Q: The target is a LytTR family DNA-binding domain-containing protein from Spirosomataceae: MKITNNDPEESSLCRSISVHCVNSTISLSPPDITCMEGEGNYTYIYTYSGKKYLVPKTIKNLHTHLNNDDDFIRVHKSYLINTNHIVDYTDVDRTIKMAGGKEVYISRRKSKEINRKLSNVL

The starting nanobody, numbered sequentially along its chain, is: QVQLVETGGGLVQAGGSLRLSCAASGNTSGLRNMGWYRQAPGKQRELVAAITNRGSTIYADSVQGRFTISRDNAKNAVYLQMNSLTPEDTAVYFCNAIVFIRSGSRYAYAYWGQGTQVTVSS

Predicted structure:
């Protein structure tokens, strides 16, 4: 299985990535992605529409396929978020609410660094 | 406190255009992302478009190519140009802003306008 970030039919205005899911290949536009969640050897990709996709790649690999887009920030070993889709954020319980309803958590060990990164891009 | 005021809604024939405006006032020093959501009767509120303070844009699939979001940072305003409208675009449109201000334990606040009705007749 492999992921490509070139979909010839969708390359005119917005860059897309192609991902190989368990039983299919899909094309995802980076702005549509709200967050990613690690699941063992797989990653769930959550989208604005509420659909989620399970892909056999690590979050690190997927972020590289997004050309390390600075809008995407790793907030936890298990979570990569699209900062354009943050709808609420507090550090009391280290949660970030994403568009589409997903809640993700900020790493306790790295929370000061992550809060600084979020401050710089938000 | 940030106040968001939407203008520009109304009744329009299918195929027509409308331009929505939203101005933020109050404590806007931490103003970051702004955007538009909509809610049709009996449906959940959904993202229409968002724009970061760096100008990156996100569009829902249903409006891609027809709607254009822009912002004027000097006026703390965001605009939504809506072209080629269809009856399915009928909804209350809400302006949304994310303000990044450390206040106690909270880093980001989501503010919402009161909404403006858009009605597209066939």
């Amino acid at each position: 299985m492999k992921i490509t970030n070139n979909d010839p039919e969708e390359s005119s205005l917005c860059r897309s990535i192609s991902v190989h899911c368990v039983n299919s290949t899909i094309s995802l536009s980076p702005p549509d992605i709200t967050c990613m969640e690690g699941e063992g050897n797989y990653t769930y990709i959550y989208t604005y529409s509420g659909k989620k996709y399970l892909v056999p790649k690590t979050i690190k690999n997927l972020h590289t396929h997004l050309n390390n887009d600075d809008d995407f920030i790793r907030v936890h070993k298990s979570y990569l978020i699209n900062t354009n889709h943050i709808v609420d954020y507090t550090d009391v319980d280290r949660t970030i609410k994403m568009a589409g309803g997903k809640e993700v958590y900020i790493s306790r060990r790295k929370s000061k660094e992550i809060n600084r990164k979020l401050s710089n891009v938000l | 406190q940030v106040q968001l005021v939407e203008t520009g809604g109304g009744l329009v024939q299918a195929g027509g255009s409308l331009r929505l405006s939203c101005a933020a006032s109050g404590n806007t020093s931490g103003l970051r992302n702004m955007g538009w959501y909509r809610q049709a009767p009996g449906k959940q509120r959904e993202l229409v478009a968002a724009i970061t303070n760096r100008g990156s844009t996100i569009y829902a699939d249903s409006v891609q190519g027809r709607f254009t979001i822009s912002r004027d940072n000097a006026k703390n305003a965001v605009y939504l140009q809506m072209n080629s409208l269809t009856p399915e675009d009928t909804a209350v449109y809400f302006c949304n802003a994310i303000v990044f201000i450390r206040s106690g334990s909270r880093y980001a606040y989501a503010y919402w306008g009161q909404g403006t009705q858009v009605t597209v007749s066939s």

A: Every structure, gain, loss and tie described here is computed rather than measured.

Q: What does S to N at binder position 56, in CDR2, do?

A: S56 has no steady target contact. Predicted affinity stays about the same, so the start remains the incumbent. N56 reaches the target's P31, apparently to little effect.

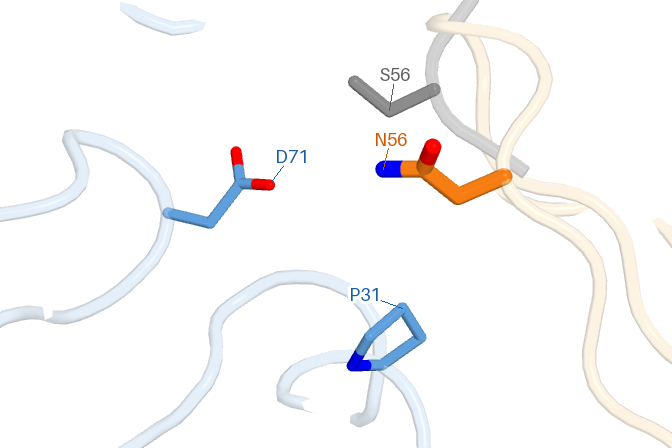
S to N at position 56 beside P31 and D71, with the old side chain gray, the new one orange and target residues blue. In every panel, a dashed line is a polar contact in that particular model; the description keeps to bonds found in a majority of the models.

Q: How about S to K at 105 and A to Q at 110, in CDR3?

A: S105 hydrogen-bonds to the target's T90 and D91 and touches V92; A110 grazes its V87. The pair ranks higher and becomes the incumbent. K105 keeps the backbone bond to D91 and lies against D91 and V92, while Q110 still only grazes V87. Neither edit can be credited separately here.

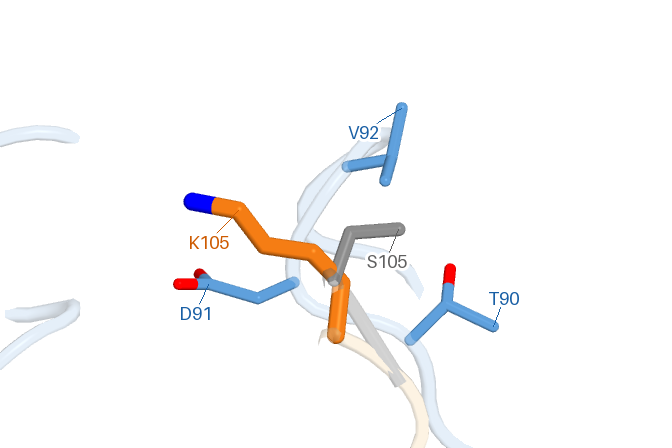
S to K at position 105, with target T90, D91 and V92.

Q: And Y to F at 107, also in CDR3?

A: Y107 pairs backbones with the target's Y89 and rests against Y89 and N115. The ranking hardly moves, and the incumbent stays. F107 preserves those contacts, suggesting the hydroxyl is dispensable in this design.

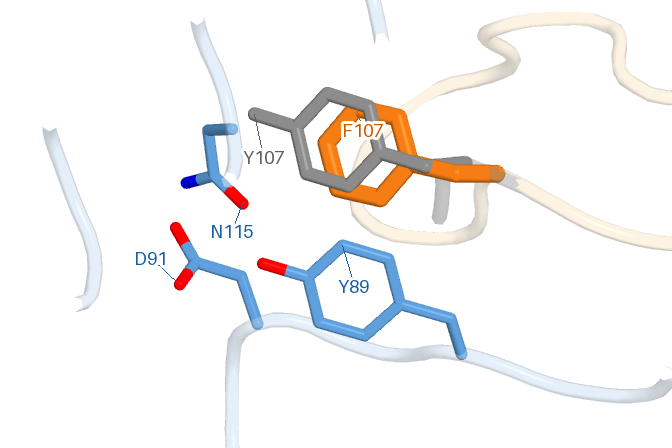
Y to F at position 107, with target Y89, D91 and N115.

Q: What follows from I to M at 98 and R to T at 106, in CDR3?

A: I98 sits against the target's V87; R106 forms a salt bridge with its D88 and touches T90. The variant is predicted to bind far more weakly and is dropped. It cannot be placed reliably. Threonine cannot form that salt bridge, and flexible methionine may fit V87 poorly; either could be responsible.

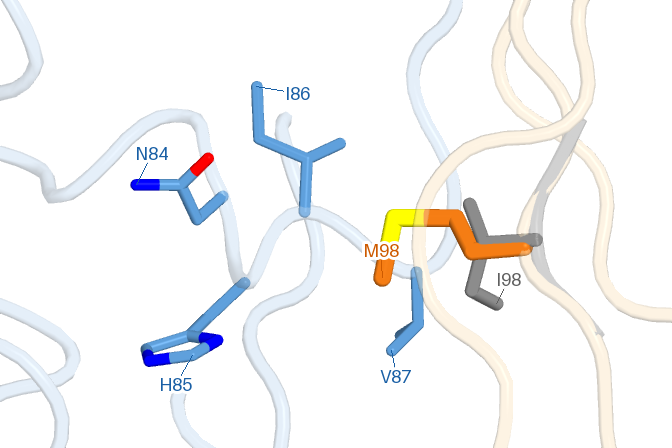
I to M at position 98, overlaid on the earlier pose, with target N84 through V87.

Q: What about I to Y at 58, in CDR2, with Y to K at 107?

A: I58 touches the target's P31 and Y48, and Y107 its Y89 and N115. This is a large predicted loss, with no dependable binding geometry. Tyrosine may crowd position 58, or lysine may replace the ring at 107 poorly.

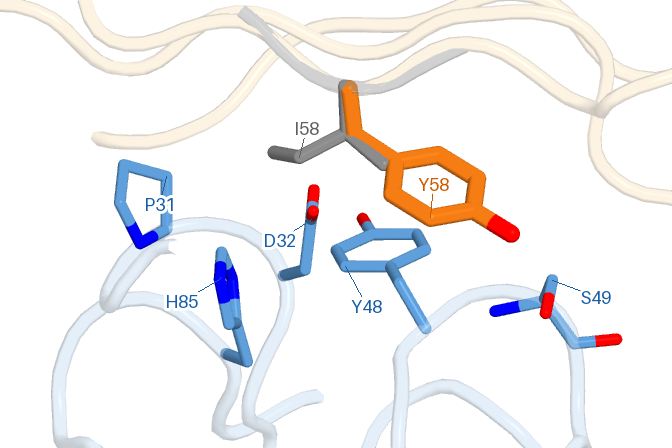
I to Y at position 58, overlaid on the earlier pose, with target P31, D32 and Y48.

Q: Suppose the edits are R to I at 54, I to R at 58 and K to F at 105?

A: R54, in CDR2, forms a salt bridge with the target's D71; I58 meets its P31 and Y48, and K105 its D91 and V92. The trio ranks lower and is discarded. Its pose is uncertain. Putting a charge at the hydrophobic 58 contact is one plausible cause among three.

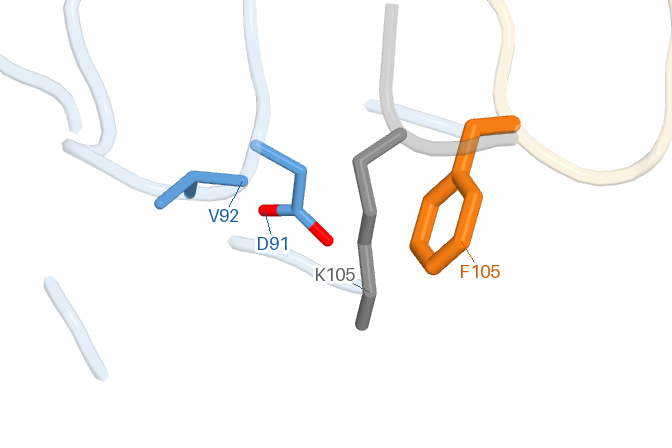
K to F at position 105, overlaid on the earlier pose, with target D91 and V92.

Q: And A to S at 50, Y to F at 107 and Q to M at 110?

A: A50, in CDR2, touches the target's Y48, Y107 its Y89 and N115, and Q110 just brushes V87. Predicted affinity decreases sharply, leaving no trustworthy pose. F107 alone was neutral, so suspicion falls on the other edits or the combination.

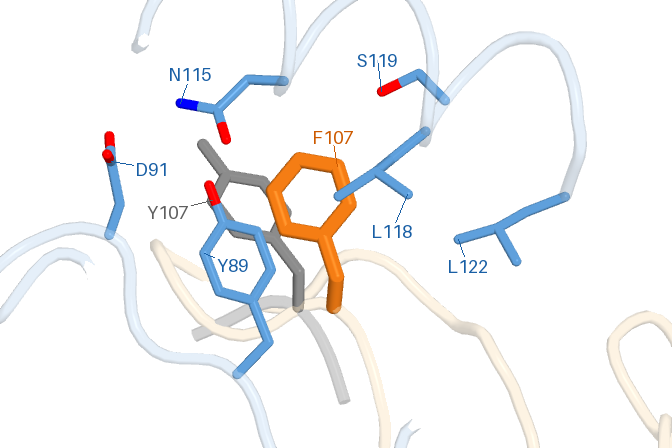
Y to F at position 107, with target Y89, D91 and N115.

Q: How does I to L at 98 fare alone?

A: I98 contacts the target's V87. The variant is predicted to bind much worse, and its placement is unresolved. Leucine is similarly sized and hydrophobic, so isoleucine's branching near the backbone probably matters, which would also fit the methionine round.

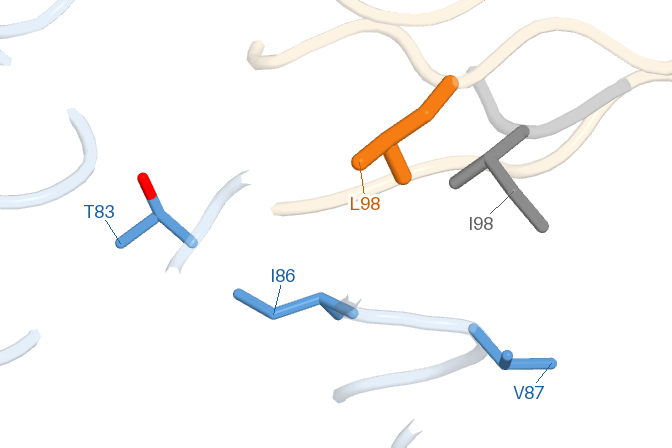
I to L at position 98, with target T83, I86 and V87.

Q: What does R to D at 32, in CDR1, do?

A: R32 hydrogen-bonds to the target's N84 and the backbone of V121. The edit ranks far lower, without a reliable pose. Aspartate is shorter, oppositely charged and unable to donate those bonds, which may explain it.

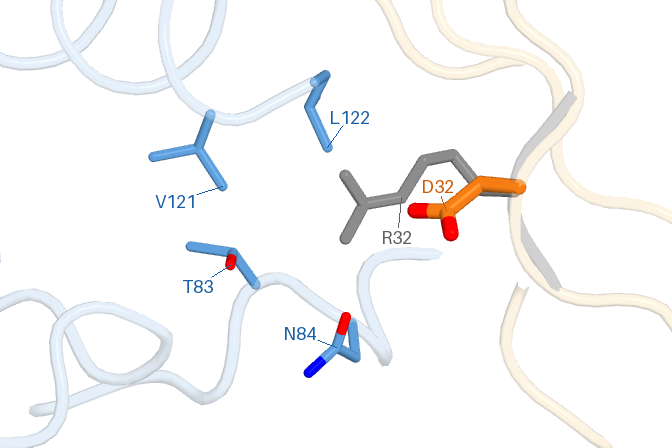
R to D at position 32, overlaid on the earlier pose, with target N84, V121 and L122.

Q: What about I to L at 98, K to I at 105 and Y to M at 107?

A: These residues touch the target's V87, its D91 and V92, and its Y89 and N115, respectively. A large predicted loss follows, with the pose in doubt. L98 alone had that effect, so little is learned about the other two.

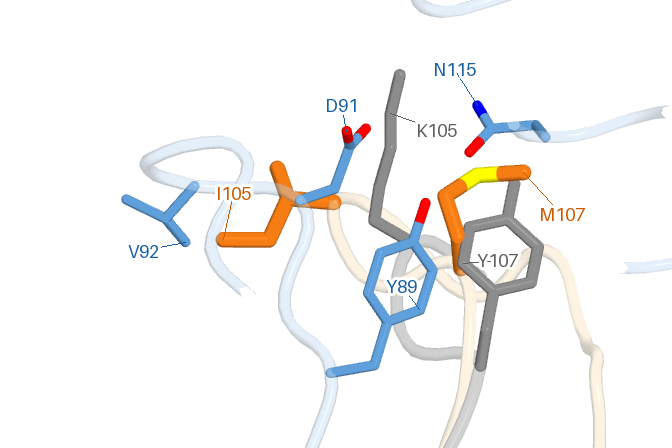
Y to M at 107 and K to I at 105, with target Y89, D91, V92 and N115.

Q: And returning K to S at 105?

A: K105 bonds to the target's D91 backbone and lies against D91 and V92. The edit is a predicted gain and becomes the incumbent. S105 keeps the backbone bond, and binder Y107 now touches and hydrogen-bonds to D91, perhaps because serine leaves room. Only Q110 now differs from the start, so it appears to account for the earlier gain, though its slight contact does not show why.

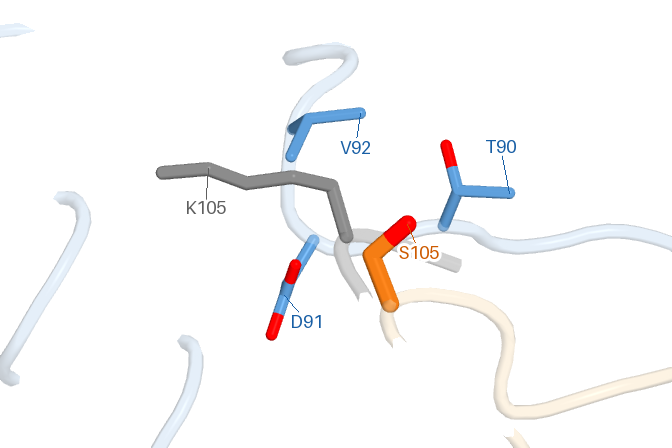
K to S at position 105, with target T90, D91 and V92.

Q: How about T to I at 28, in CDR1?

A: T28 makes no lasting target contact. Predicted affinity decreases greatly, so the incumbent holds. I28 makes none either. Binder R32 regains a bond to the target's N84 and binder L47 loses the target's S49, but these shifts do not explain so large a drop.

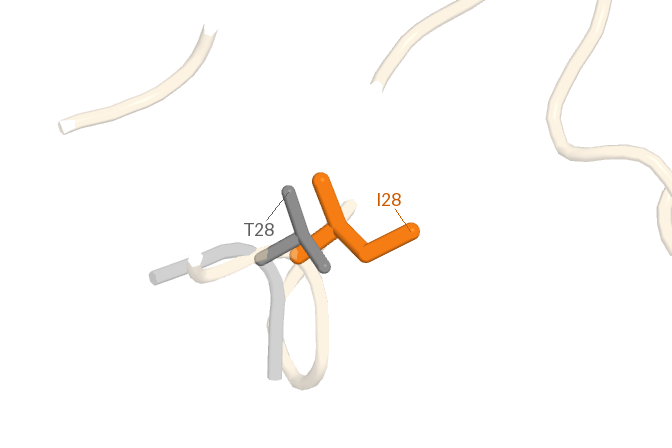
T to I at position 28, with no target residue close enough to draw.

Q: And I to V at 58?

A: I58 rests on the target's P31 and Y48. The variant is predicted to bind much more weakly. V58 keeps Y48 but trades P31 for D32, and binder L47 loses the target's S49. Isoleucine's extra carbon probably helps fill this hydrophobic patch.

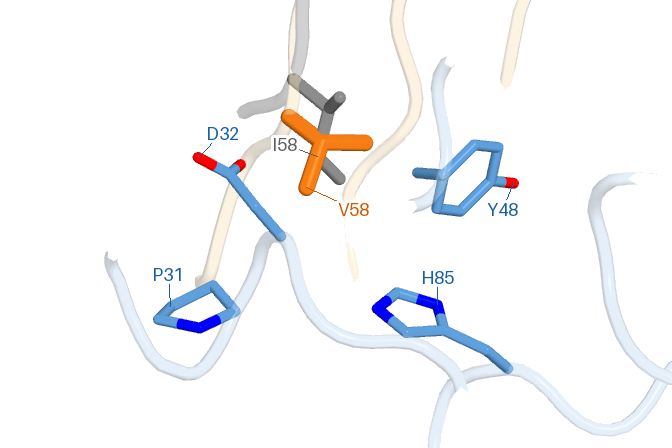
I to V at position 58, with target P31, D32 and Y48.

Q: What of S to A at 56, I to H at 58 and Y to G at 107?

A: S56 now touches the target's P31, and I58 its P31 and Y48. Y107 bonds to and lies against its Y89 and D91. Together they rank far lower. A56 only skims P31, H58 meets D32, Y48 and H85, and G107 merely brushes Y89 and T90. Losing the ring and its backbone pairing probably hurts, but the edits cannot be separated.

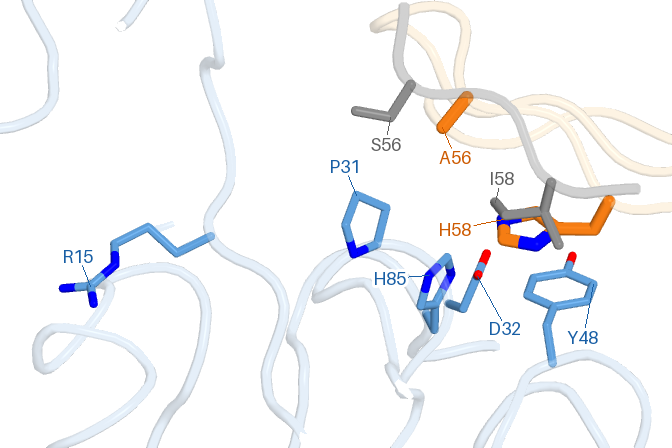
I to H at 58 and S to A at 56, with target P31, D32, Y48 and H85.

Q: And R to K at 54, Y to W at 107 and Y to F at 109?

A: R54 pairs with the target's D71, Y107 engages its Y89 and D91, and Y109, in CDR3, grazes V87. This design is predicted to bind more tightly and becomes the incumbent. K54 loses the salt bridge, and F109 still grazes V87. W107 keeps tyrosine's contacts and adds the target's helical N115, L118, S119 and L122. Its larger ring is the likeliest source of the gain, though it is not tested alone.

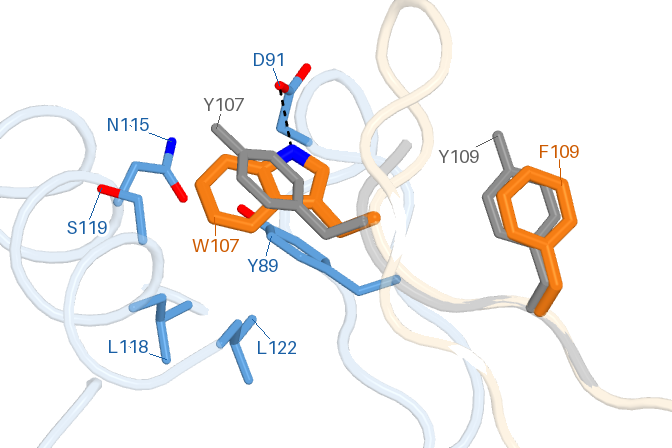
Y to W at 107 and Y to F at 109, with target Y89, D91, N115, L118, S119 and L122.

Q: Which design is best overall?

A: That one, which ranks far above the start and has a confidently modelled interface. It carries K54, W107, F109 and Q110: QVQLVETGGGLVQAGGSLRLSCAASGNTSGLRNMGWYRQAPGKQRELVAAITNKGSTIYADSVQGRFTISRDNAKNAVYLQMNSLTPEDTAVYFCNAIVFIRSGSRWAFQYWGQGTQVTVSS

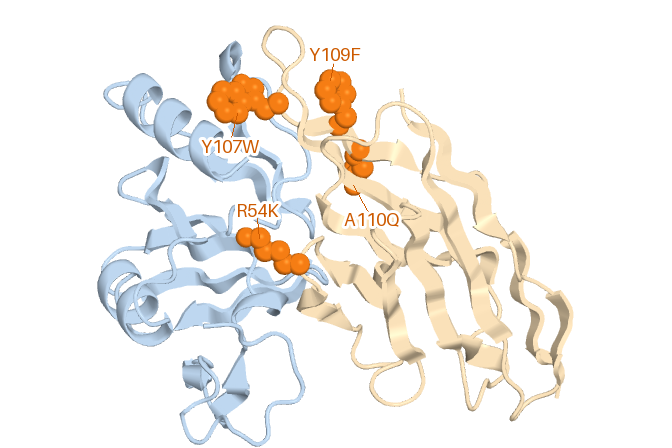
The final complex, target pale blue and binder pale orange, with side chains that differ from the start as orange spheres.

Q: What does this target want from a binder?

A: The predictions favor a CDR3 that pairs backbones with the target's Y89 and D91, with serine at binder position 105 and an aromatic at 107, probably best as tryptophan reaching the helix. They favor isoleucine at 98 against the target's V87, isoleucine at 58 against its P31 and Y48, and glutamine at 110. In the final model, binder F100 also meets the target's I86 and L122, while R106 and D61 form salt bridges with its D88 and K51; the bridge to D71 seems dispensable. Avoid aspartate at 32, isoleucine at 28, and even the mild swaps to leucine at 98 or valine at 58, each a large predicted loss alone.